A minibinder against the phosphatase YfkJ

The target is the low molecular weight protein-tyrosine-phosphatase YfkJ from Porphyridium purpureum, possibly one domain of the full protein. Its site comprises a helical patch bearing charged side chains and a longer stretch of loop and helix containing a pair of adjacent tyrosines.

Target sequence: MMEERKSVLFVCLGNINRSAVAEAILRQRYASPQVKIKSAGTGGHFEGCGADPDMKAAAQLKGLDMSAHVAKQVTRQDLIEYDIVCAMDSENLRGVKRLCPNMAHKMVLLLPHYAPELALQDTPDPYYTGGHAAVIDIIDAAVKNLADKENLR

Starting binder, 93 residues: SPLAPVLDSDDPEEIRRRMQKLARSTKQLFEYLYEKHKDTMNKEQNEQHEKVAKIIDELEALLDDPKTPNEILAAKLEELLRNSKEYTRLLEQ

Predicted complex (target, then binder):
């Protein structure tokens, strides 16, 4: 019997930058192989696309492989299935709460919940400003704490 | 245009709300980056920081006036995003 381990879903808007790299970080750096991990977007504009090229390049420089990532739109079933739902920003959090209100108790805002010491509410969206390497570092700090707090190692 | 997702609405008040949110998020990243790097920034990085700070102040003044047209807000926000991208590039080299 596999040890009970929490499953984690990361959600941003497009699933090409923030939530995609959060998934890669948790899977490749911190979580044991048995932990079920997914990322998805509240929007479907990029469904089927790979990760943002600038995020993929910045992640590769930090030893993270995003080459197999495929953007997905979040489903109600995803929100039922996964134990922890990490929204990257407050609009993503509102979106998943609207999609599945009965599961709102599993839904958290990544940075305030797991990295309150950063004093950031929303994970910045590098689609607009760049700063992909900085965004990776911000997410890495929160995901490391998530893995420790939720015993995912 | 980098603002295409923000401007994709028939409701001017929704466009304004989206621009305000993006401006706030951009300022938050800007402040985080400054606190992280302020003790090690070189002259070029400090000059770009001052440029971005000025654009933020100008955009906030425009946002304080409810009569400011969305076209003016969008132009200033694009200026902010271009200069924020240059700031992050300088900090990450």
């Amino acid at each position: 019997m596999m040890e009970e381990r929490k499953s984690v879903l990361f959600v941003c808007l497009g699933n090409i930058n923030r939530s995609a790299v959060a998934e890669a970080i948790l899977r490749q750096r911190y979580a044991s192989p048995q932990v079920k991990i997914k990322s998805a977007g509240t929007g479907g504009h990029f469904e089927g696309c790979g990760a943002d090229p600038d995020m993929k390049a910045a992640a590769q420089l930090k030893g993270l492989d995003m080459s197999a990532h495929v953007a997905k739109q979040v489903t109600r079933q995803d929100l039922i299935e996964y134990d922890i739902v990490c929204a990257m920003d407050s609009e993503n959090l509102r979106g998943v709460k609207r999609l599945c209100p009965n599961m709102a108790h599993k839904m958290v805002l990544l940075l305030p919940h797991y990295a309150p010491e950063l004093a950031l509410q929303d994970t910045p969206d590098p689609y607009y400003t760049g700063g992909h390497a900085a965004v990776i570092d911000i997410i890495d700090a929160a995901v490391k704490n998530l893995a420790d707090k939720e015993n995912l190692r | 245009s980098p603002l295409a997702p923000v401007l994709d609405s028939d409701d001017p008040e929704e466009i304004r709300r989206r621009m305000q949110k993006l401006a706030r998020s951009t300022k938050q990243l800007f402040e985080y980056l400054y606190e992280k790097h302020k003790d090690t920034m070189n002259k070029e990085q400090n000059e770009q920081h001052e440029k971005v700070a000025k654009i933020i102040d100008e955009l906030e003044a425009l946002l304080d006036d409810p009569k400011t047209p969305n076209e003016i807000l969008a132009a200033k926000l694009e200026e902010l995003l271009r200069n924020s991208k240059e700031y992050t590039r300088l900090l990450e080299q």

The binder meets this site mainly through its first and third helices, and each round is compared with the incumbent, the best design so far. All structures, and all gains, losses and neutral effects, are computed estimates rather than measurements.

After p.Leu22Tyr + p.Leu33Glu, the binder is predicted to bind far more loosely, and the incumbent stays. Both positions lie in its first helix. Tyr22 touches target Tyr128, as leucine does, while Glu33 presses more closely against target Ala134, and binder Thr88 loses its hydrogen bond to the backbone of target Thr129. A carboxylate against a methyl group may be costly, but either substitution could be responsible.

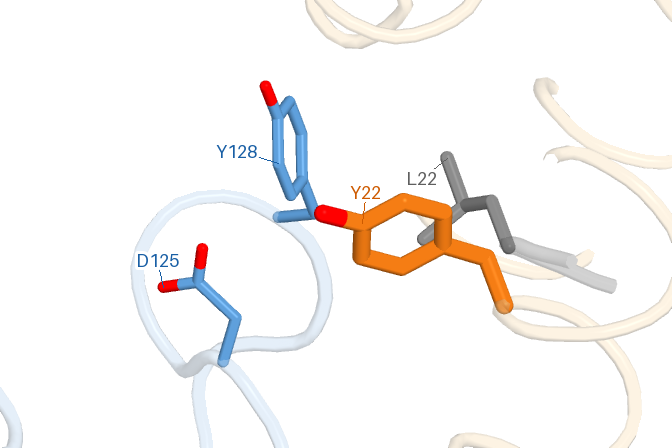
Close-up of p.Leu22Tyr with target Asp125 and Tyr128, showing the old side chain in gray, the new one in orange and target residues in blue. Each close-up shows one of several predicted models, with close polar atoms joined by dashes; only those that persist from model to model count as bonds in the text.

In round two, p.Pro2Ile is a predicted gain for binding and becomes the incumbent. Proline, in the binder's N-terminal loop, only grazes target Tyr127 and Tyr128, whereas isoleucine rests against both. A branched hydrocarbon that reaches farther from the backbone plausibly covers more of these aromatic residues.

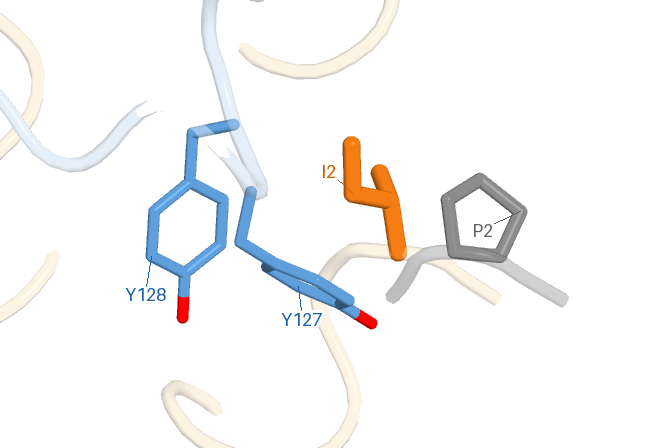
Close-up of p.Pro2Ile with target Tyr127 and Tyr128.

Next, p.Ser25Tyr gives a much worse binder by prediction and is discarded. The small serine in the first helix brushes target Asp122 and Pro124. Tyrosine contacts both, reaches target Asp125 and hydrogen-bonds to target Asp89. However, binder Gln28 and Lys85 lose hydrogen bonds to the target backbone, and binder Leu81 leaves target Tyr128. The ring seems to win local contacts by unseating its neighbours.

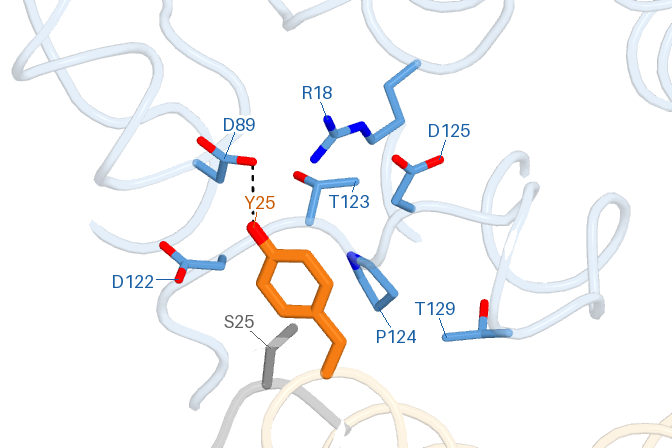
Close-up of p.Ser25Tyr with target residues including Asp89, Asp122, Pro124 and Asp125.

For p.Leu22Gln + p.Glu92Arg, the computed result is a neutral change, so the incumbent stands. Gln22 still meets target Tyr128. At the end of the binder's third helix, Glu92 lies against target Gly131 and Ala133 and hydrogen-bonds to the backbone of Ala134, but arginine finds no lasting partner. Gains elsewhere, including a salt bridge from binder Lys21 to target Asp89, may offset the loss.

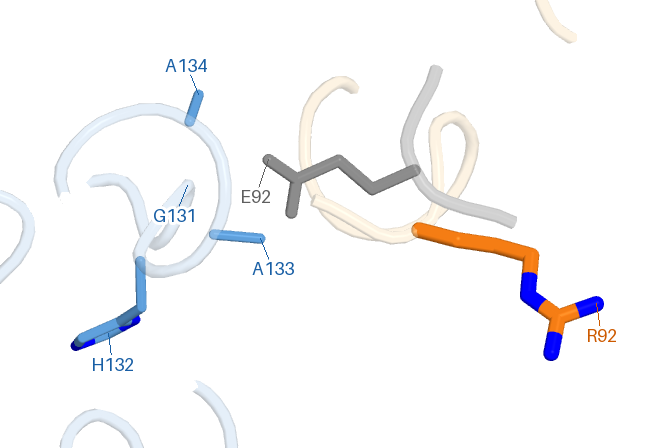
Close-up of p.Glu92Arg with target Gly131, His132, Ala133 and Ala134.

Round five makes p.Gln28Val + p.Lys85Ser, with essentially no predicted change in affinity, and neither is kept. Binder Gln28 and Lys85 hydrogen-bond to the backbone of target Gln121 and Tyr127, respectively. Their shorter replacements give up those bonds, with Val28 touching target Pro124 and Ser85 staying against target Thr129. Binder Ser25 gains a bond to the backbone of target Asp125, so these polar links appear exchangeable.

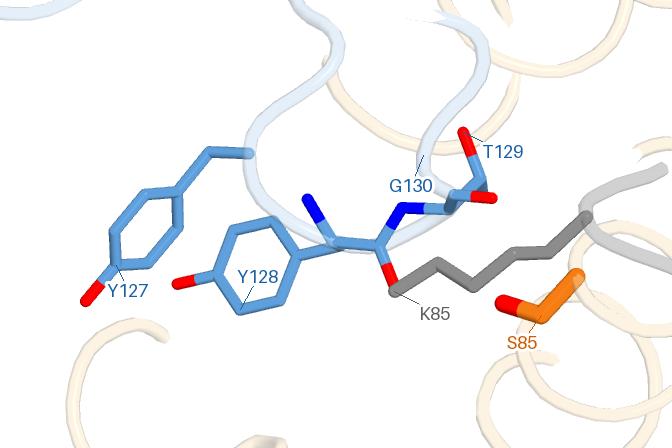
Close-up of p.Lys85Ser with target Tyr127, Tyr128, Thr129 and Gly130.

After p.Ser25Tyr + p.Leu29Asp, the binder likely binds far more weakly, and the pair is dropped. The complex cannot be modelled reliably, so no new contacts can be described. Tyr25 is already unfavourable alone. Aspartate also puts a charge where binder Leu29 covers target Pro124 and Thr129, which may add a penalty for shedding water.

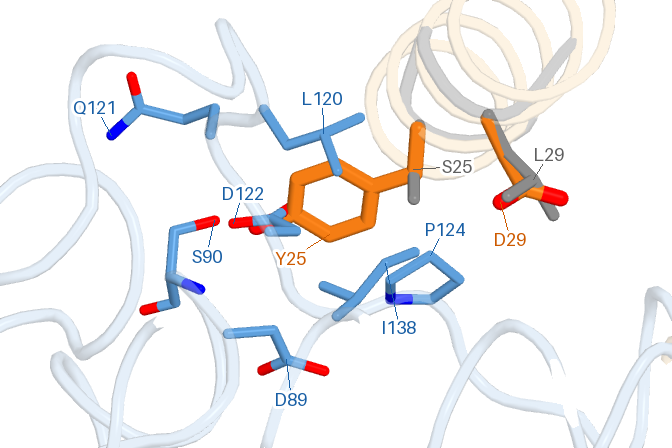
Close-up of p.Leu29Asp and p.Ser25Tyr, with the variant laid onto the earlier design's pose, near target residues including Asp122, Pro124 and Ile138.

The pair p.Leu22Ala + p.Lys36Ala is a predicted loss for binding and is not retained. Ala22 still touches target Tyr128, but trimming Lys36, in the binder's first helix, removes its salt bridge with target Asp137. The binder shifts, and its Ile2 and Leu81 both leave target Tyr128. The lost bulk, the lost charge or both could be the cause.

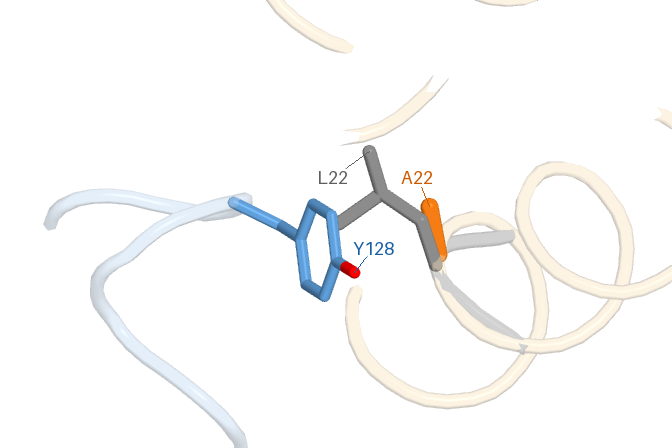
Close-up of p.Leu22Ala with target Tyr128, the old binder laid onto the new pose.

In round eight, p.Glu92Leu yields a worse binder in the model, leaving the incumbent in place. Leucine only skims target Gly131 and Ala133 and cannot reproduce glutamate's hydrogen bond to the backbone of target Ala134. Binder Thr88 also loses its bonds to the backbone of target Thr129 and Gly131. Exposed backbone at the start of a helix often welcomes a carboxylate, and hydrocarbon appears a poor replacement here.

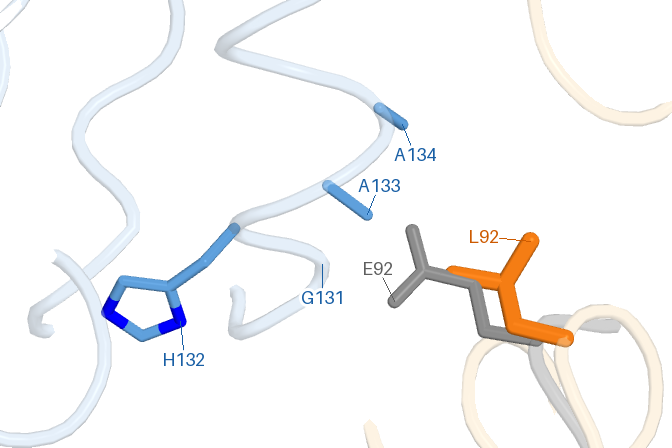
Close-up of p.Glu92Leu with target Gly131, His132, Ala133 and Ala134.

For p.Leu33Phe, the calculation indicates a setback, and leucine is kept. Phenylalanine turns a marginal contact with target Ala134 into a fuller one, yet binder Thr88 leaves target Gly131 and binder Lys85 loses its bond to the backbone of target Tyr127. As with Glu33, closer contact here accompanies a looser hold by the third helix, suggesting little room for change.

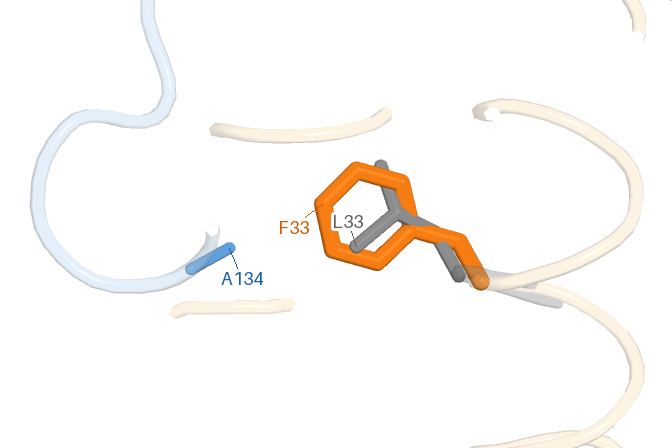
Close-up of p.Leu33Phe with target Ala134.

Round ten brings p.Leu22Ile + p.Glu92Asn and a predicted loss of affinity, so the incumbent remains. Ile22 keeps the contact with target Tyr128, while the shorter, neutral Asn92 forms none of glutamate's contacts. Binder Gln28 and Lys85 also lose their bonds to the target backbone. The cost cannot be divided between the substitutions.

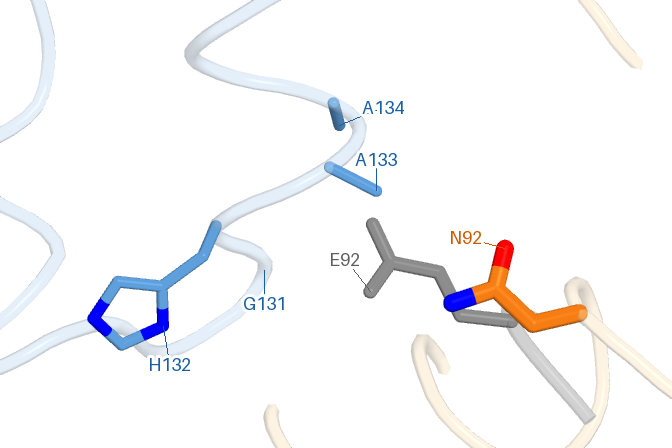
Close-up of p.Glu92Asn with target Gly131, His132, Ala133 and Ala134.

After p.Ile2Leu + p.Ser25Thr, the binder likely binds as before, and neither is adopted. Leucine covers target Tyr127 and Tyr128 much as isoleucine does, and threonine settles more closely against target Pro124 than serine. Position 2 seems to accept either branched hydrocarbon, and position 25 an extra methyl group.

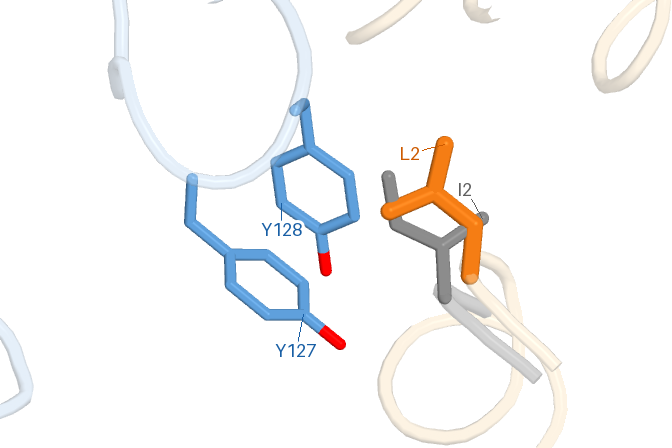
Close-up of p.Ile2Leu with target Tyr127 and Tyr128.

The combination p.Ile2Pro + p.Leu63Phe is a computed loss for binding and is set aside. Proline again makes only glancing contact with target Tyr127 and Tyr128. Position 63, in the binder's second helix, has no sustained contact with the target as either residue. The reversion is the likelier cause, given round two, although an internal effect of Phe63 is possible.

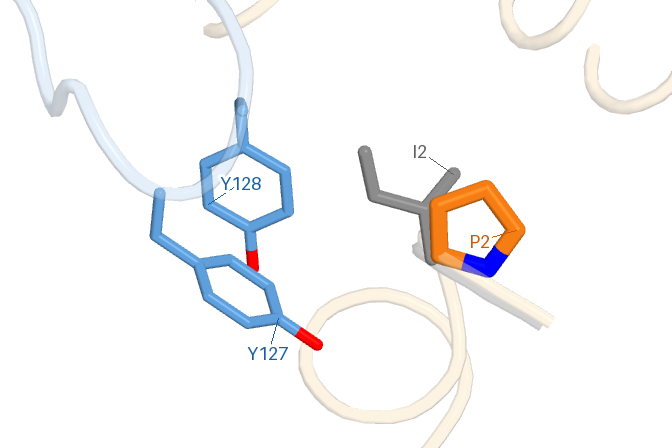
Close-up of p.Ile2Pro with target Tyr127 and Tyr128.

Next, p.Ser84Met + p.Glu92Asn gives a better binder by prediction, and both enter the incumbent. In the third helix, the long, flexible Met84 lies against target Thr129, which serine scarcely reaches. Asn92 again lacks a stable partner, but the backbone of binder Gln93 now hydrogen-bonds to that of target His132 and Ala133, perhaps standing in for glutamate. The contrast with round ten hints that Met84 helps, though it is never tested alone.

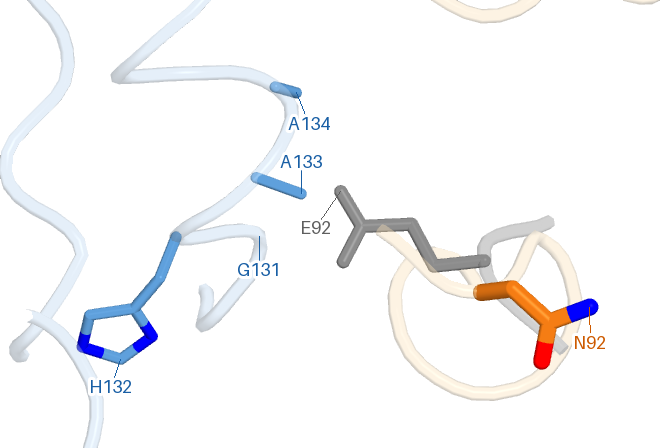
Close-up of p.Glu92Asn with target Gly131, His132, Ala133 and Ala134.

For p.Gln93Met, the prediction is a neutral change, and glutamine stays. Either residue at the binder's C-terminus touches target Ala134 and bonds through its backbone to target His132 and Ala133, which probably explains why the side chain matters little. A salt bridge from binder Lys21 to target Glu91 disappears without evident cost.

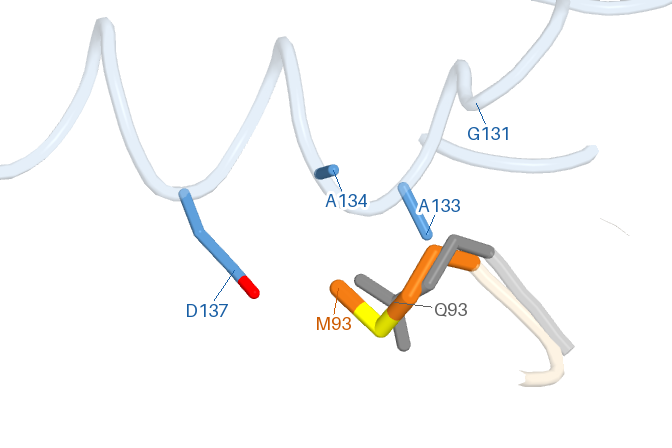
Close-up of p.Gln93Met with target Gly131, Ala133, Ala134 and Asp137.

Round fifteen introduces p.Leu29Phe + p.Asn92Glu, for a predicted gain of affinity and a new incumbent. Phe29 keeps leucine's contacts with target Pro124 and Thr129 and extends to Ala134 and Ile138, apparently filling a largely nonpolar hollow. Restored Glu92 hydrogen-bonds to the backbone of target Ala133 and Ala134, while binder Gln93 gives up its backbone bonds and binder Val6 leaves target Tyr128. Both substitutions look chemically suitable, but their contributions are not separated.

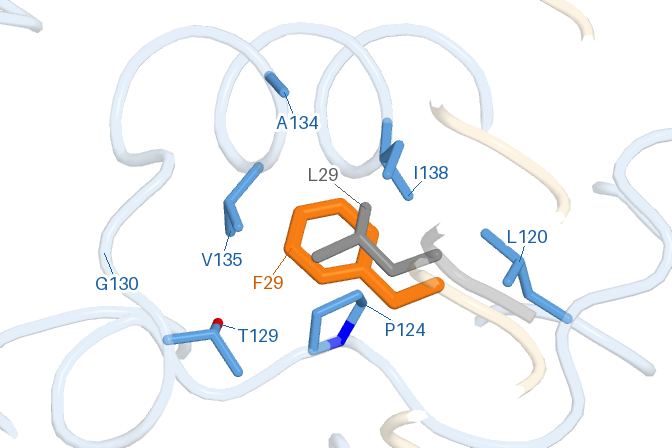
Close-up of p.Leu29Phe with target residues including Pro124, Thr129, Ala134 and Ile138.

After p.Glu14Lys + p.Lys85Glu, the binder is expected to bind much as before, and the incumbent is unchanged. In the first helix, Glu14 pairs with target Arg94 but sits near the like-charged target Glu91. Lysine engages neither, so an attraction and a repulsion vanish together and may cancel. Glu85 keeps lysine's contact with target Thr129 but not with Tyr128.

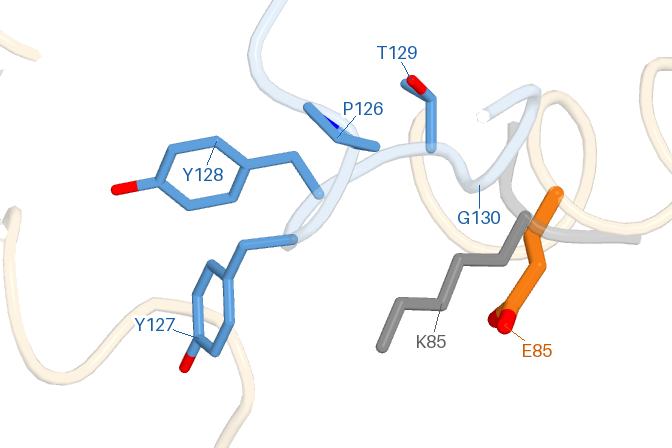
Close-up of p.Lys85Glu with target residues including Tyr127, Tyr128 and Thr129.

The best design overall comes from round fifteen and carries p.Pro2Ile + p.Leu29Phe + p.Ser84Met, with the original Glu92 restored. Its interface is modelled with confidence, and it is predicted to bind far better than the starting design.

Final sequence: SILAPVLDSDDPEEIRRRMQKLARSTKQFFEYLYEKHKDTMNKEQNEQHEKVAKIIDELEALLDDPKTPNEILAAKLEELLRNMKEYTRLLEQ

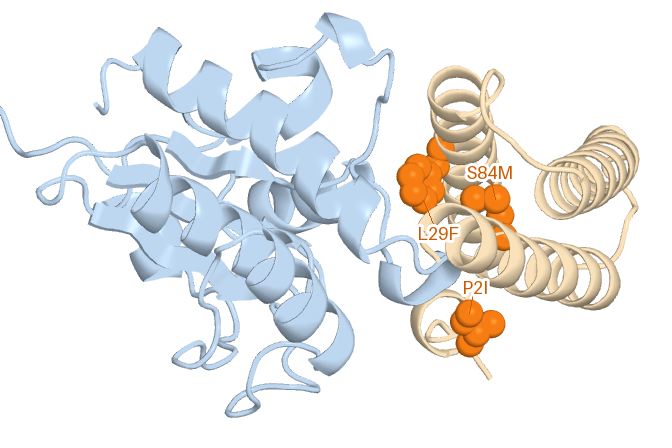
The whole final complex, with the target in pale blue, the binder in pale orange and the side chains that differ from the start as orange spheres.

The predictions favor a binder that covers the target's aromatic and nonpolar surfaces while satisfying its exposed backbone. Target Tyr127 and Tyr128 suit isoleucine or leucine at binder position 2, with Leu22 and Leu81 also against Tyr128. Binder Phe29 spans the surface from target Pro124 to Ile138, beside binder Tyr32, and Met84 covers target Thr129, although the support for Phe29 and Met84 comes from paired substitutions. Binder Thr88 and Glu92 supply hydrogen bonds to the backbone between target Thr129 and Ala134, though glutamate can be spared when other contacts compensate. The best design also keeps the salt bridge from binder Lys36 to target Asp137, whereas binder positions 14, 28, 85 and 93 appear tolerant.

The predictions argue against proline at binder position 2, tyrosine in place of a small residue at 25, phenylalanine at 33 and leucine at 92, and less conclusively against acidic residues at 29 and 33. Added bulk is favored where it reaches uncovered nonpolar surface and leaves the third helix seated on the target.